The target is a bacterial four helix bundle protein.

Target sequence: MERRIELGTRNKEQRTDNGSRRKGDDIAERLLDAVEGAGQMLPGLRLEDASKHVAKQLWRATTGGGANYEEARGAESRADFVHKIRVATKELREAHYWLRVVQRSTWLEPGATDRLVDETDQLVAILVASATTAKSSTSS

Starting nanobody, numbered sequentially along the chain: QVQLVESGGGLVQVGGSLRLSCVVSGSDISTYTIGWYRQAPGKRREMVADINKRGRTYYAGSVKGRFTISRDNAKKTSYLQMNNVKPEDTGVYYCRLWKGVGYWGQGTQVTVSS

The two are predicted to dock like this:
């Protein structure tokens, strides 16, 4: 039986107007899609030493971002949640940087990283807002 | 042999609409991400929209709210509905089918006139 934190809820327990989605489920799916997208770039980045280095770092940062978000959804306290969200945010900022490195290179076709550059930027903004909201709730 | 053929391009007036099609032959498409890209003269090719194998869509900020991507796996076809077009939408539109390594079409010209 999993513990639920105030900001992370199971699907059926979140009563929203946007259908069957639960708080955090949409972001978790977007992070899984981002990880899949980064993974699909790796074969094209394995052809040179410099691009292999970037591929390794991109993979680590993107998977780290997703994994830490999932850990935050299962946090044991609000403070634990904020900490894990901040770790996920730092990982996604790094992934965003490496994607921009690839974007400026000739390693992949033009436009190949545009989606993930924009998506990781949006996900960072969302996680920052989540951390801010959680901190505001702990102040009294 | 996998082949992608774009169609539906042409001349369209500012504020008008156009529907592009990408028909794939030589492969099932159900496991691929399908994307639409464009290239204006003197600019780099940029992604416009894509749709993954699970149907989740993404749009570049410049076209969000105006363009809609869809896919029909049974017909091996993707569509790009372009509404409220602007002069900045002028360019060659390419379809891409990819799963780590991918295929490109030859492109279809879209020209937005005032």
């Amino acid at each position: 039986m999993e513990r639920r934190i105030e900001l992370g809820t199971r699907n059926k327990e979140q009563r929203t107007d946007n259908g069957s989605r639960r708080k955090g489920d949409d972001i978790a799916e977007r992070l899984l899609d981002a990880v899949e997208g980064a993974g699909q770039m790796l074969p094209g980045l394995r052809l040179e030493d410099a691009s292999k280095h970037v591929a390794k770092q991109l993979w680590r940062a993107t998977t780290g971002g997703g994994a830490n978000y999932e850990e935050a959804r299962g946090a044991e306290s609000r403070a634990d949640f904020v900490h894990k969200i901040r770790v996920a945010t730092k990982e996604l900022r790094e992934a965003h940087y490496w994607l921009r490195v690839v974007q400026r290179s000739t390693w992949l076709e033009p436009g190949a990283t545009d989606r993930l550059v924009d998506e990781t930027d949006q996900l960072v903004a969302i996680l920052v807002a989540s951390a801010t909201t959680a901190k505001s709730s702990t102040s009294s | 042999q996998v082949q992608l053929v774009e169609s539906g391009g042409g001349l369209v007036q500012v504020g008008g609409s156009l529907r592009l099609s990408c028909v794939v032959s030589g492969s099932d498409i159900s496991t691929y991400t399908i994307g639409w890209y464009r290239q204006a003269p003197g600019k780099r090719r940029e992604m416009v929209a894509d749709i993954n194998k699970r149907g989740r869509t993404y749009y570049a900020g410049s076209v969000k709210g105006r363009f809609t991507i869809s896919r029909d796996n049974a017909k091996k076809t993707s569509y790009l509905q372009m509404n409220n077009v602007k002069p900045e939408d002028t360019g060659v539109y390419y379809c891409r089918l990819w799963k780590g390594v991918g295929y490109w079409g030859q492109g279809t010209q879209v020209t937005v006139s005032s």

Every structure and outcome here is inferred from computer modelling, not measured.

Up, down or flat: predicted binding after changing the binder's Tyr32 to Phe in CDR1 and Arg56 to Val in CDR2?

Prediction: Up. Neither residue at 32 touches the target steadily. Arg56 formed salt bridges with target Glu29 and Asp33, whereas Val56 makes a backbone hydrogen bond to target Arg115. The binder shifts, trading several contacts and gaining a hydrogen bond from its Thr33 to target Gln40. Both replacements carry forward into the current lead.

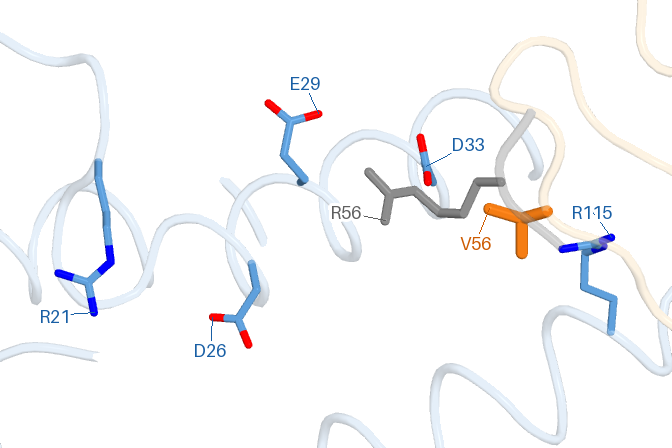
Arg56 to Val near target Glu29, Asp33 and Arg115, with the old side chain gray, the new one orange and target residues blue. Only one of the repeated predictions is pictured each time, with dashes for its possible hydrogen bonds; the description keeps to bonds found in a majority of the models.

Is predicted binding stronger or weaker with Thr33 to Lys in CDR1 and Asp50 to Glu in CDR2?

Prediction: Much weaker. Thr33 hydrogen-bonded to target Gln40, and Asp50 paired with target Arg115. The variant has no reliable pose. Both new side chains are longer and may fit poorly, even though Glu keeps the negative charge.

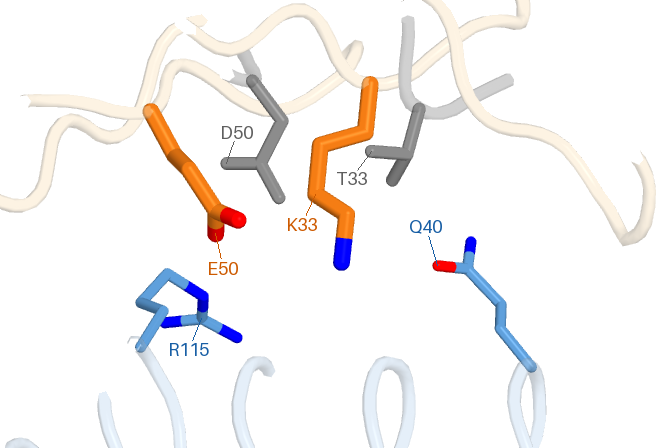
Thr33 to Lys and Asp50 to Glu, with target Gln40 and Arg115.

Would a variant with Ile51 to Tyr and Arg54 to Asn, both in CDR2, be expected to improve on the current lead?

Prediction: No, a large setback. Ile51 only grazed target Arg115, but Arg54 formed salt bridges with target Glu29 and Asp33. No dependable pose emerges. Neutral Asn cannot form those bridges, though the bulky Tyr may also contribute.

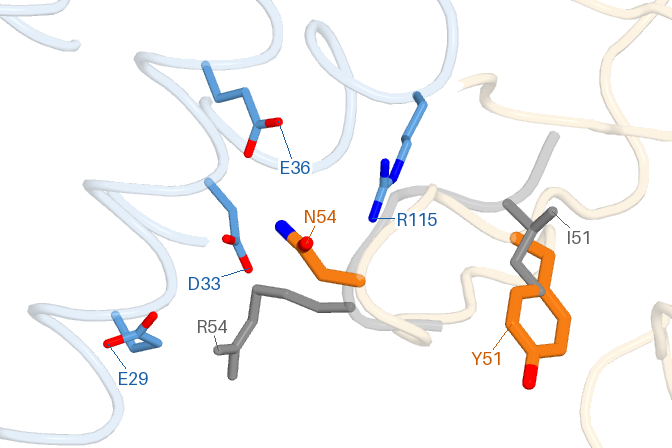
Ile51 to Tyr and Arg54 to Asn, with target Glu29, Asp33, Glu36 and Arg115.

Does modelled binding go up, go down or stay flat after Val56 to Tyr in CDR2?

Prediction: Down. Val56 made a backbone hydrogen bond to target Arg115, and with Tyr the binder's placement becomes uncertain. A large ring may be hard to accommodate where compact Val fits.

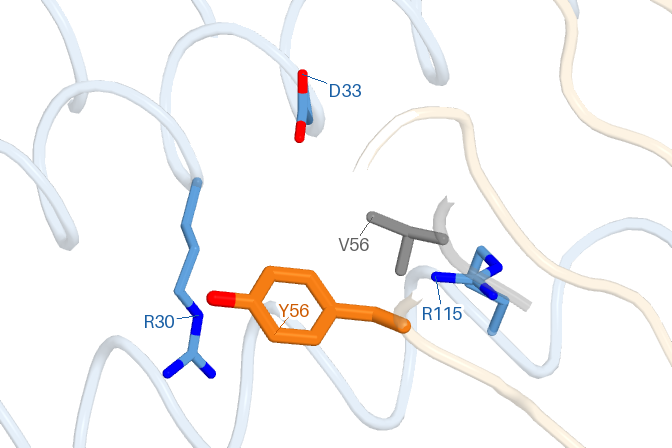
Val56 to Tyr, with target Arg30, Asp33 and Arg115.

Stronger or weaker: what is expected of binding with Lys53 to Arg in CDR2 and Gly100 to Val in CDR3?

Prediction: Stronger. Lys53 lay against target Glu36 in a salt bridge, while Arg53 only brushes it. Gly100 lightly touched target Gln40 and Pro43, and Val100 grazes just Pro43. Binder Asn52 gains a hydrogen bond to target Asp33, but the contacts do not clearly explain the gain. Both replacements join the current lead.

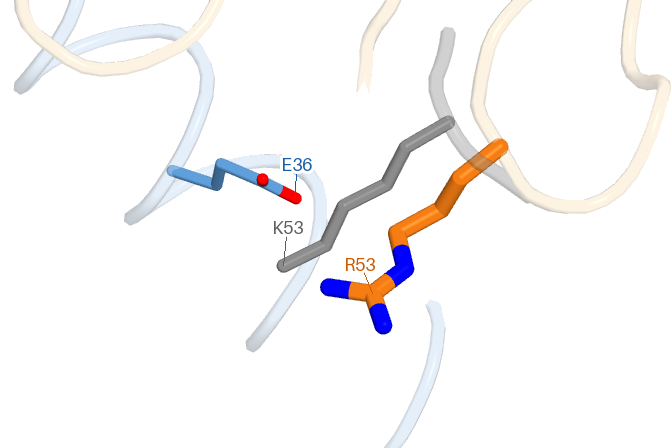
Lys53 to Arg, with target Glu36.

Would swapping the current lead for a variant with Arg54 to Ala and Tyr58 to Val, both in CDR2, improve predicted binding?

Prediction: No, a major setback. Arg54 rested against target Glu29 and paired with Asp33. Tyr58 lay across target Asp114, Arg115 and Asp118, hydrogen-bonding to the Asp114 backbone and to Asp118. The model finds no convincing pose, plausibly because a charge, a ring and a hydroxyl vanish together.

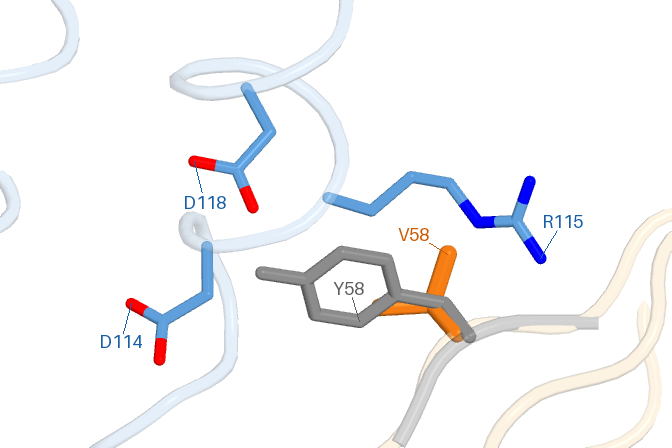
Tyr58 to Val, overlaid on the earlier pose, with target Asp114, Arg115 and Asp118.

Up, down or flat: computed binding after Asn52 to Phe and Tyr58 to Phe in CDR2?

Prediction: Sharply down, with no reliable pose. Phe at 52 cannot reproduce Asn's hydrogen bond to target Asp33. Phe at 58 keeps the ring but lacks the hydroxyl that can bond to target Asp118. Either change could be responsible.

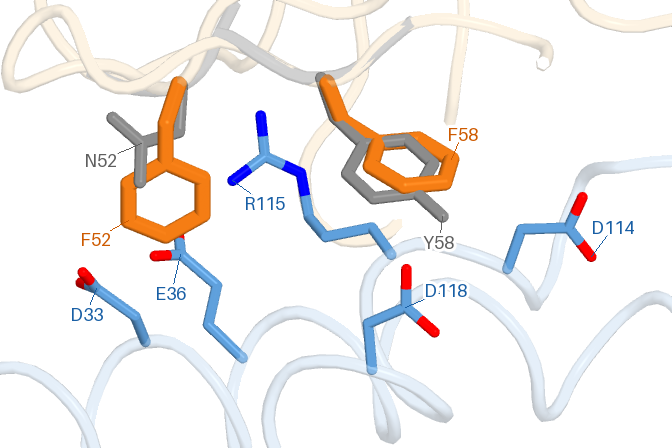
Asn52 to Phe and Tyr58 to Phe, overlaid on the earlier pose, with target Asp33, Glu36, Asp114, Arg115 and Asp118.

Which word fits predicted binding with Arg54 to Ser and Tyr58 to Asn in CDR2: stronger or weaker?

Prediction: Far weaker, and the binder's position is unresolved. Both new residues can hydrogen-bond, but Ser lacks Arg's charge for target Asp33, and Asn lacks the ring that covered target Asp114, Arg115 and Asp118. Polarity alone seems insufficient.

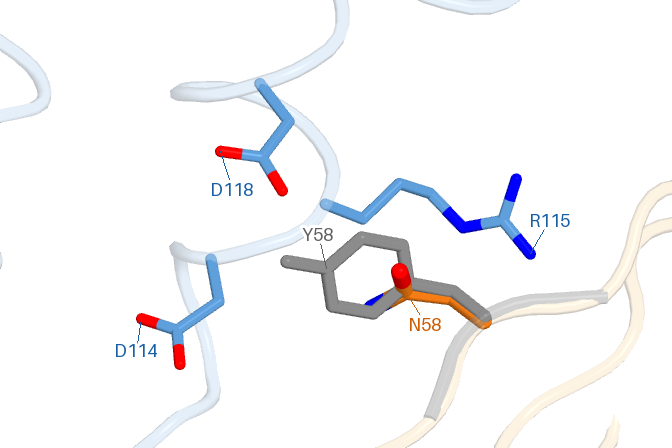
Tyr58 to Asn, overlaid on the earlier pose, with target Asp114, Arg115 and Asp118.

Would Val101 to Glu in CDR3 be expected to improve on the current lead?

Prediction: Yes, a large improvement. Val101 had no steady target contact, whereas Glu101 rests against target Pro43. Binder Thr33 and Asp50 gain backbone hydrogen bonds to target Gln40 and Arg115 respectively, and binder Trp98 settles against target Met41, though Asn52 loses its bond to target Asp33. Glu101 forms no salt bridge, so the benefit may come from its reach and better seating of the whole binder. This variant becomes the current lead.

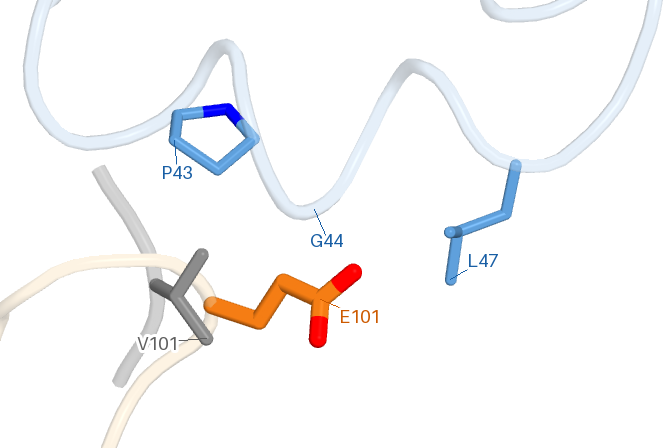
Val101 to Glu, with the old binder overlaid on the new pose, beside target Pro43, Gly44 and Leu47.

Does predicted binding rise, fall or hold after Thr33 to Lys in CDR1 and Asn52 to Val in CDR2?

Prediction: It falls steeply, leaving no trustworthy pose. Thr33 made two hydrogen bonds to target Gln40, while Asn52 only skimmed target Asp33 and Arg115. Long, charged Lys is the likelier cause, though it is not tested alone.

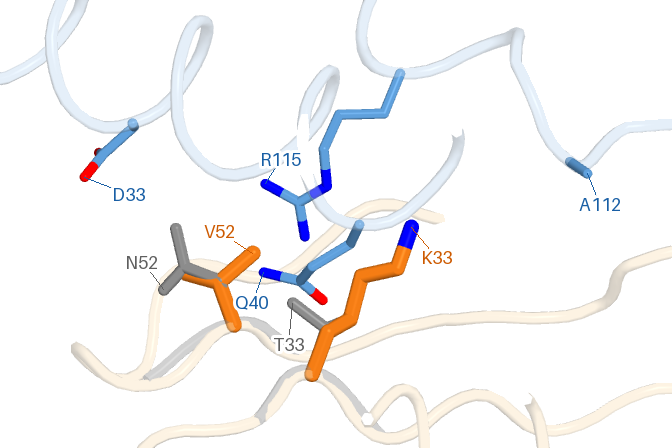
Thr33 to Lys and Asn52 to Val, overlaid on the earlier pose, with target Asp33, Gln40, Ala112 and Arg115.

Is modelled binding stronger or weaker with Thr33 to Ala in CDR1 and Arg54 to Lys in CDR2?

Prediction: Much weaker. Ala33 loses both hydrogen bonds to target Gln40. Lys54 keeps the salt bridges to target Glu29 and Asp33 but no longer packs against Glu29. Binder Asp50 and Val56 also lose backbone hydrogen bonds to target Arg115, and Tyr58 loses its bond to target Asp118. Keeping the charge at 54 is not enough in this pairing.

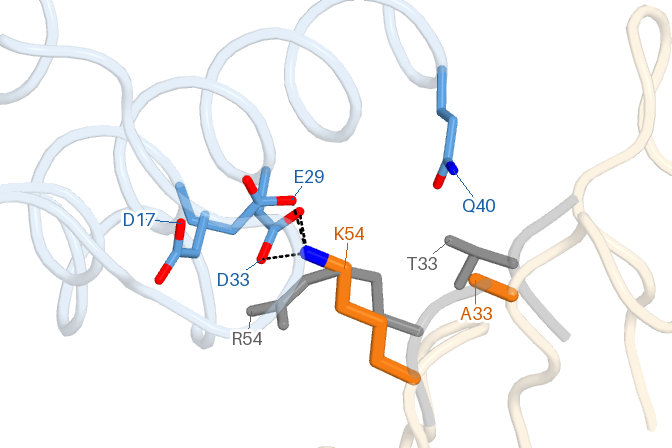
Thr33 to Ala and Arg54 to Lys, with target Glu29, Asp33 and Gln40.

Would trading the current lead for a variant with Asp50 to Ala and Thr57 to Asn in CDR2 improve computed binding?

Prediction: No, a severe setback, with no dependable pose. Asp50 held target Arg115 through a salt bridge and a backbone hydrogen bond, while Thr57 hardly touched it. Losing the acid is a plausible cause, but the two effects cannot be separated.

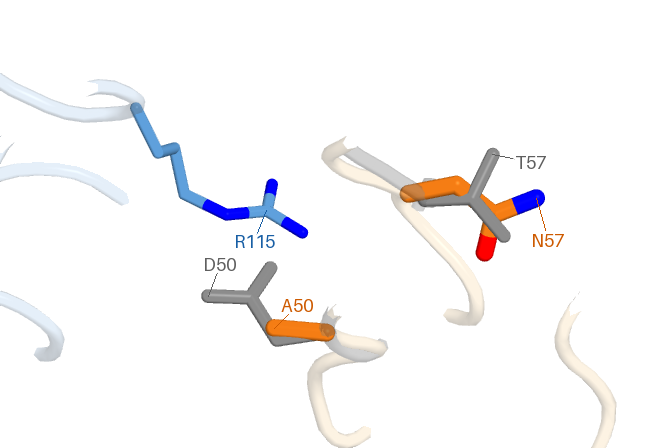
Asp50 to Ala and Thr57 to Asn, overlaid on the earlier pose, with target Arg115.

Up, down or flat: expected binding after Arg54 to Gly in CDR2?

Prediction: Far down, and the model cannot place the binder reliably. Gly removes the side chain that both packed against and paired with target Glu29 and Asp33, and it may loosen the loop. This single replacement shows that Arg54 matters in its own right.

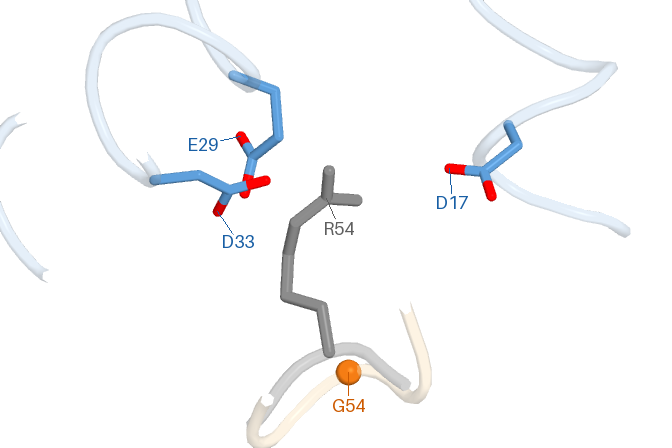
Arg54 to Gly, overlaid on the earlier pose, with target Asp17, Glu29 and Asp33.

Stronger or weaker: predicted binding with Ile51 to Glu and Arg54 to Leu in CDR2?

Prediction: Much weaker, with no settled pose. Leu offers bulk but no charge for target Glu29 and Asp33. Ile51 scarcely touched target Arg115, but this position usually faces the nanobody's core, where an acid could disturb the fold.

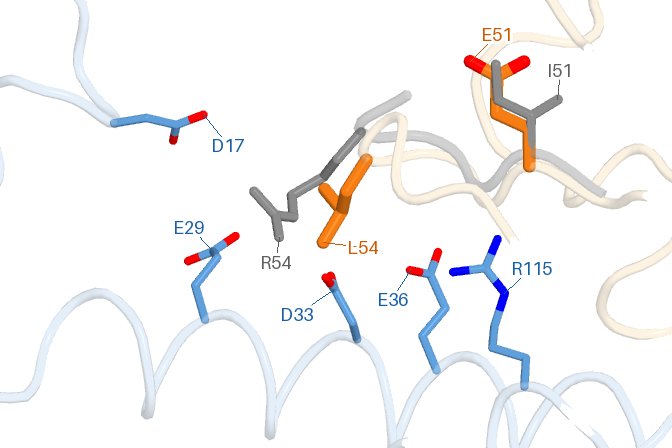
Ile51 to Glu and Arg54 to Leu, overlaid on the earlier pose, with target Glu29, Asp33, Glu36 and Arg115.

Would Val56 to Arg in CDR2 improve on the current lead's predicted binding?

Prediction: No, a large setback. Restoring the starting Arg trades the backbone hydrogen bond to target Arg115 for a salt bridge with target Asp33, and puts a positive charge near target Arg30. Binder Thr33 and Asp50 lose their backbone hydrogen bonds too. Repulsion and extra bulk probably outweigh the new bridge.

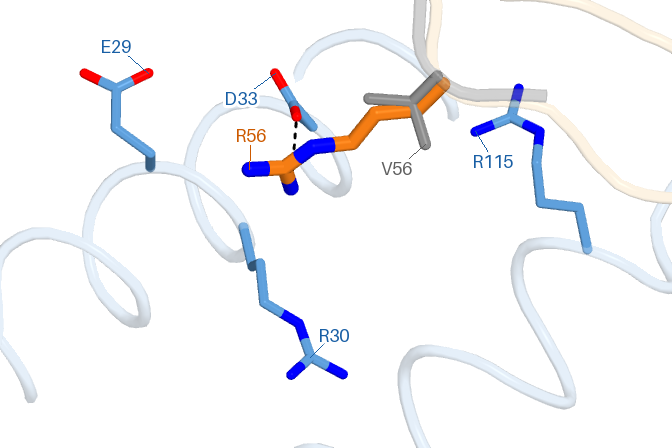
Val56 to Arg, with target Glu29, Arg30, Asp33 and Arg115.

The best design overall carries Tyr32 to Phe, Lys53 to Arg, Arg56 to Val, Gly100 to Val and Val101 to Glu. It is predicted to bind far better than the start, with a confidently modelled interface.

Final sequence: QVQLVESGGGLVQVGGSLRLSCVVSGSDISTFTIGWYRQAPGKRREMVADINRRGVTYYAGSVKGRFTISRDNAKKTSYLQMNNVKPEDTGVYYCRLWKVEGYWGQGTQVTVSS

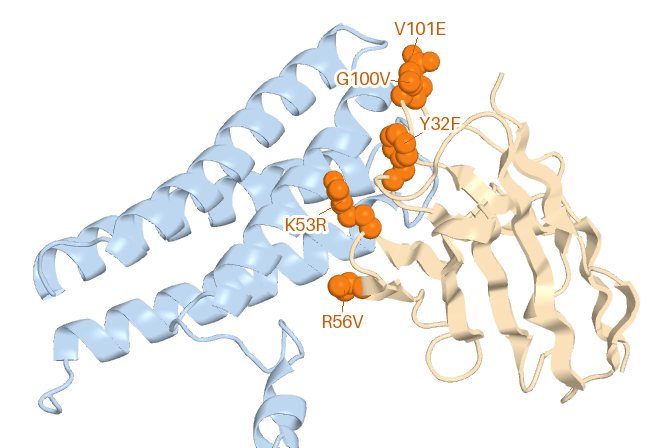
The final complex, with the target pale blue, the binder pale orange and side chains that differ from the start as orange spheres.

Against this target, the predictions favor positive charge facing its acidic helix: binder Arg54 for Glu29 and Asp33, and Arg53 for Glu36. Around target Arg115 and Asp118, they favor a short acid at binder position 50, compact Val at 56 and Tyr's ring and hydroxyl at 58. Near target Gln40, Met41 and Pro43, they favor the small hydrogen-bonding Thr33, with Trp98 and Glu101 for packing. Binder Tyr37, Arg44, Arg45, Met47, Arg96 and Trp104, all untested, hold the target loop around Glu109.

The evidence is firmest for positions 54, 56 and 101, each changed alone, while 33, 50, 53 and 58 change only in pairs. The predictions argue against removing Arg54, placing large or positive side chains at 56, and giving up the hydrogen bonds to target Gln40, Arg115 and Asp118.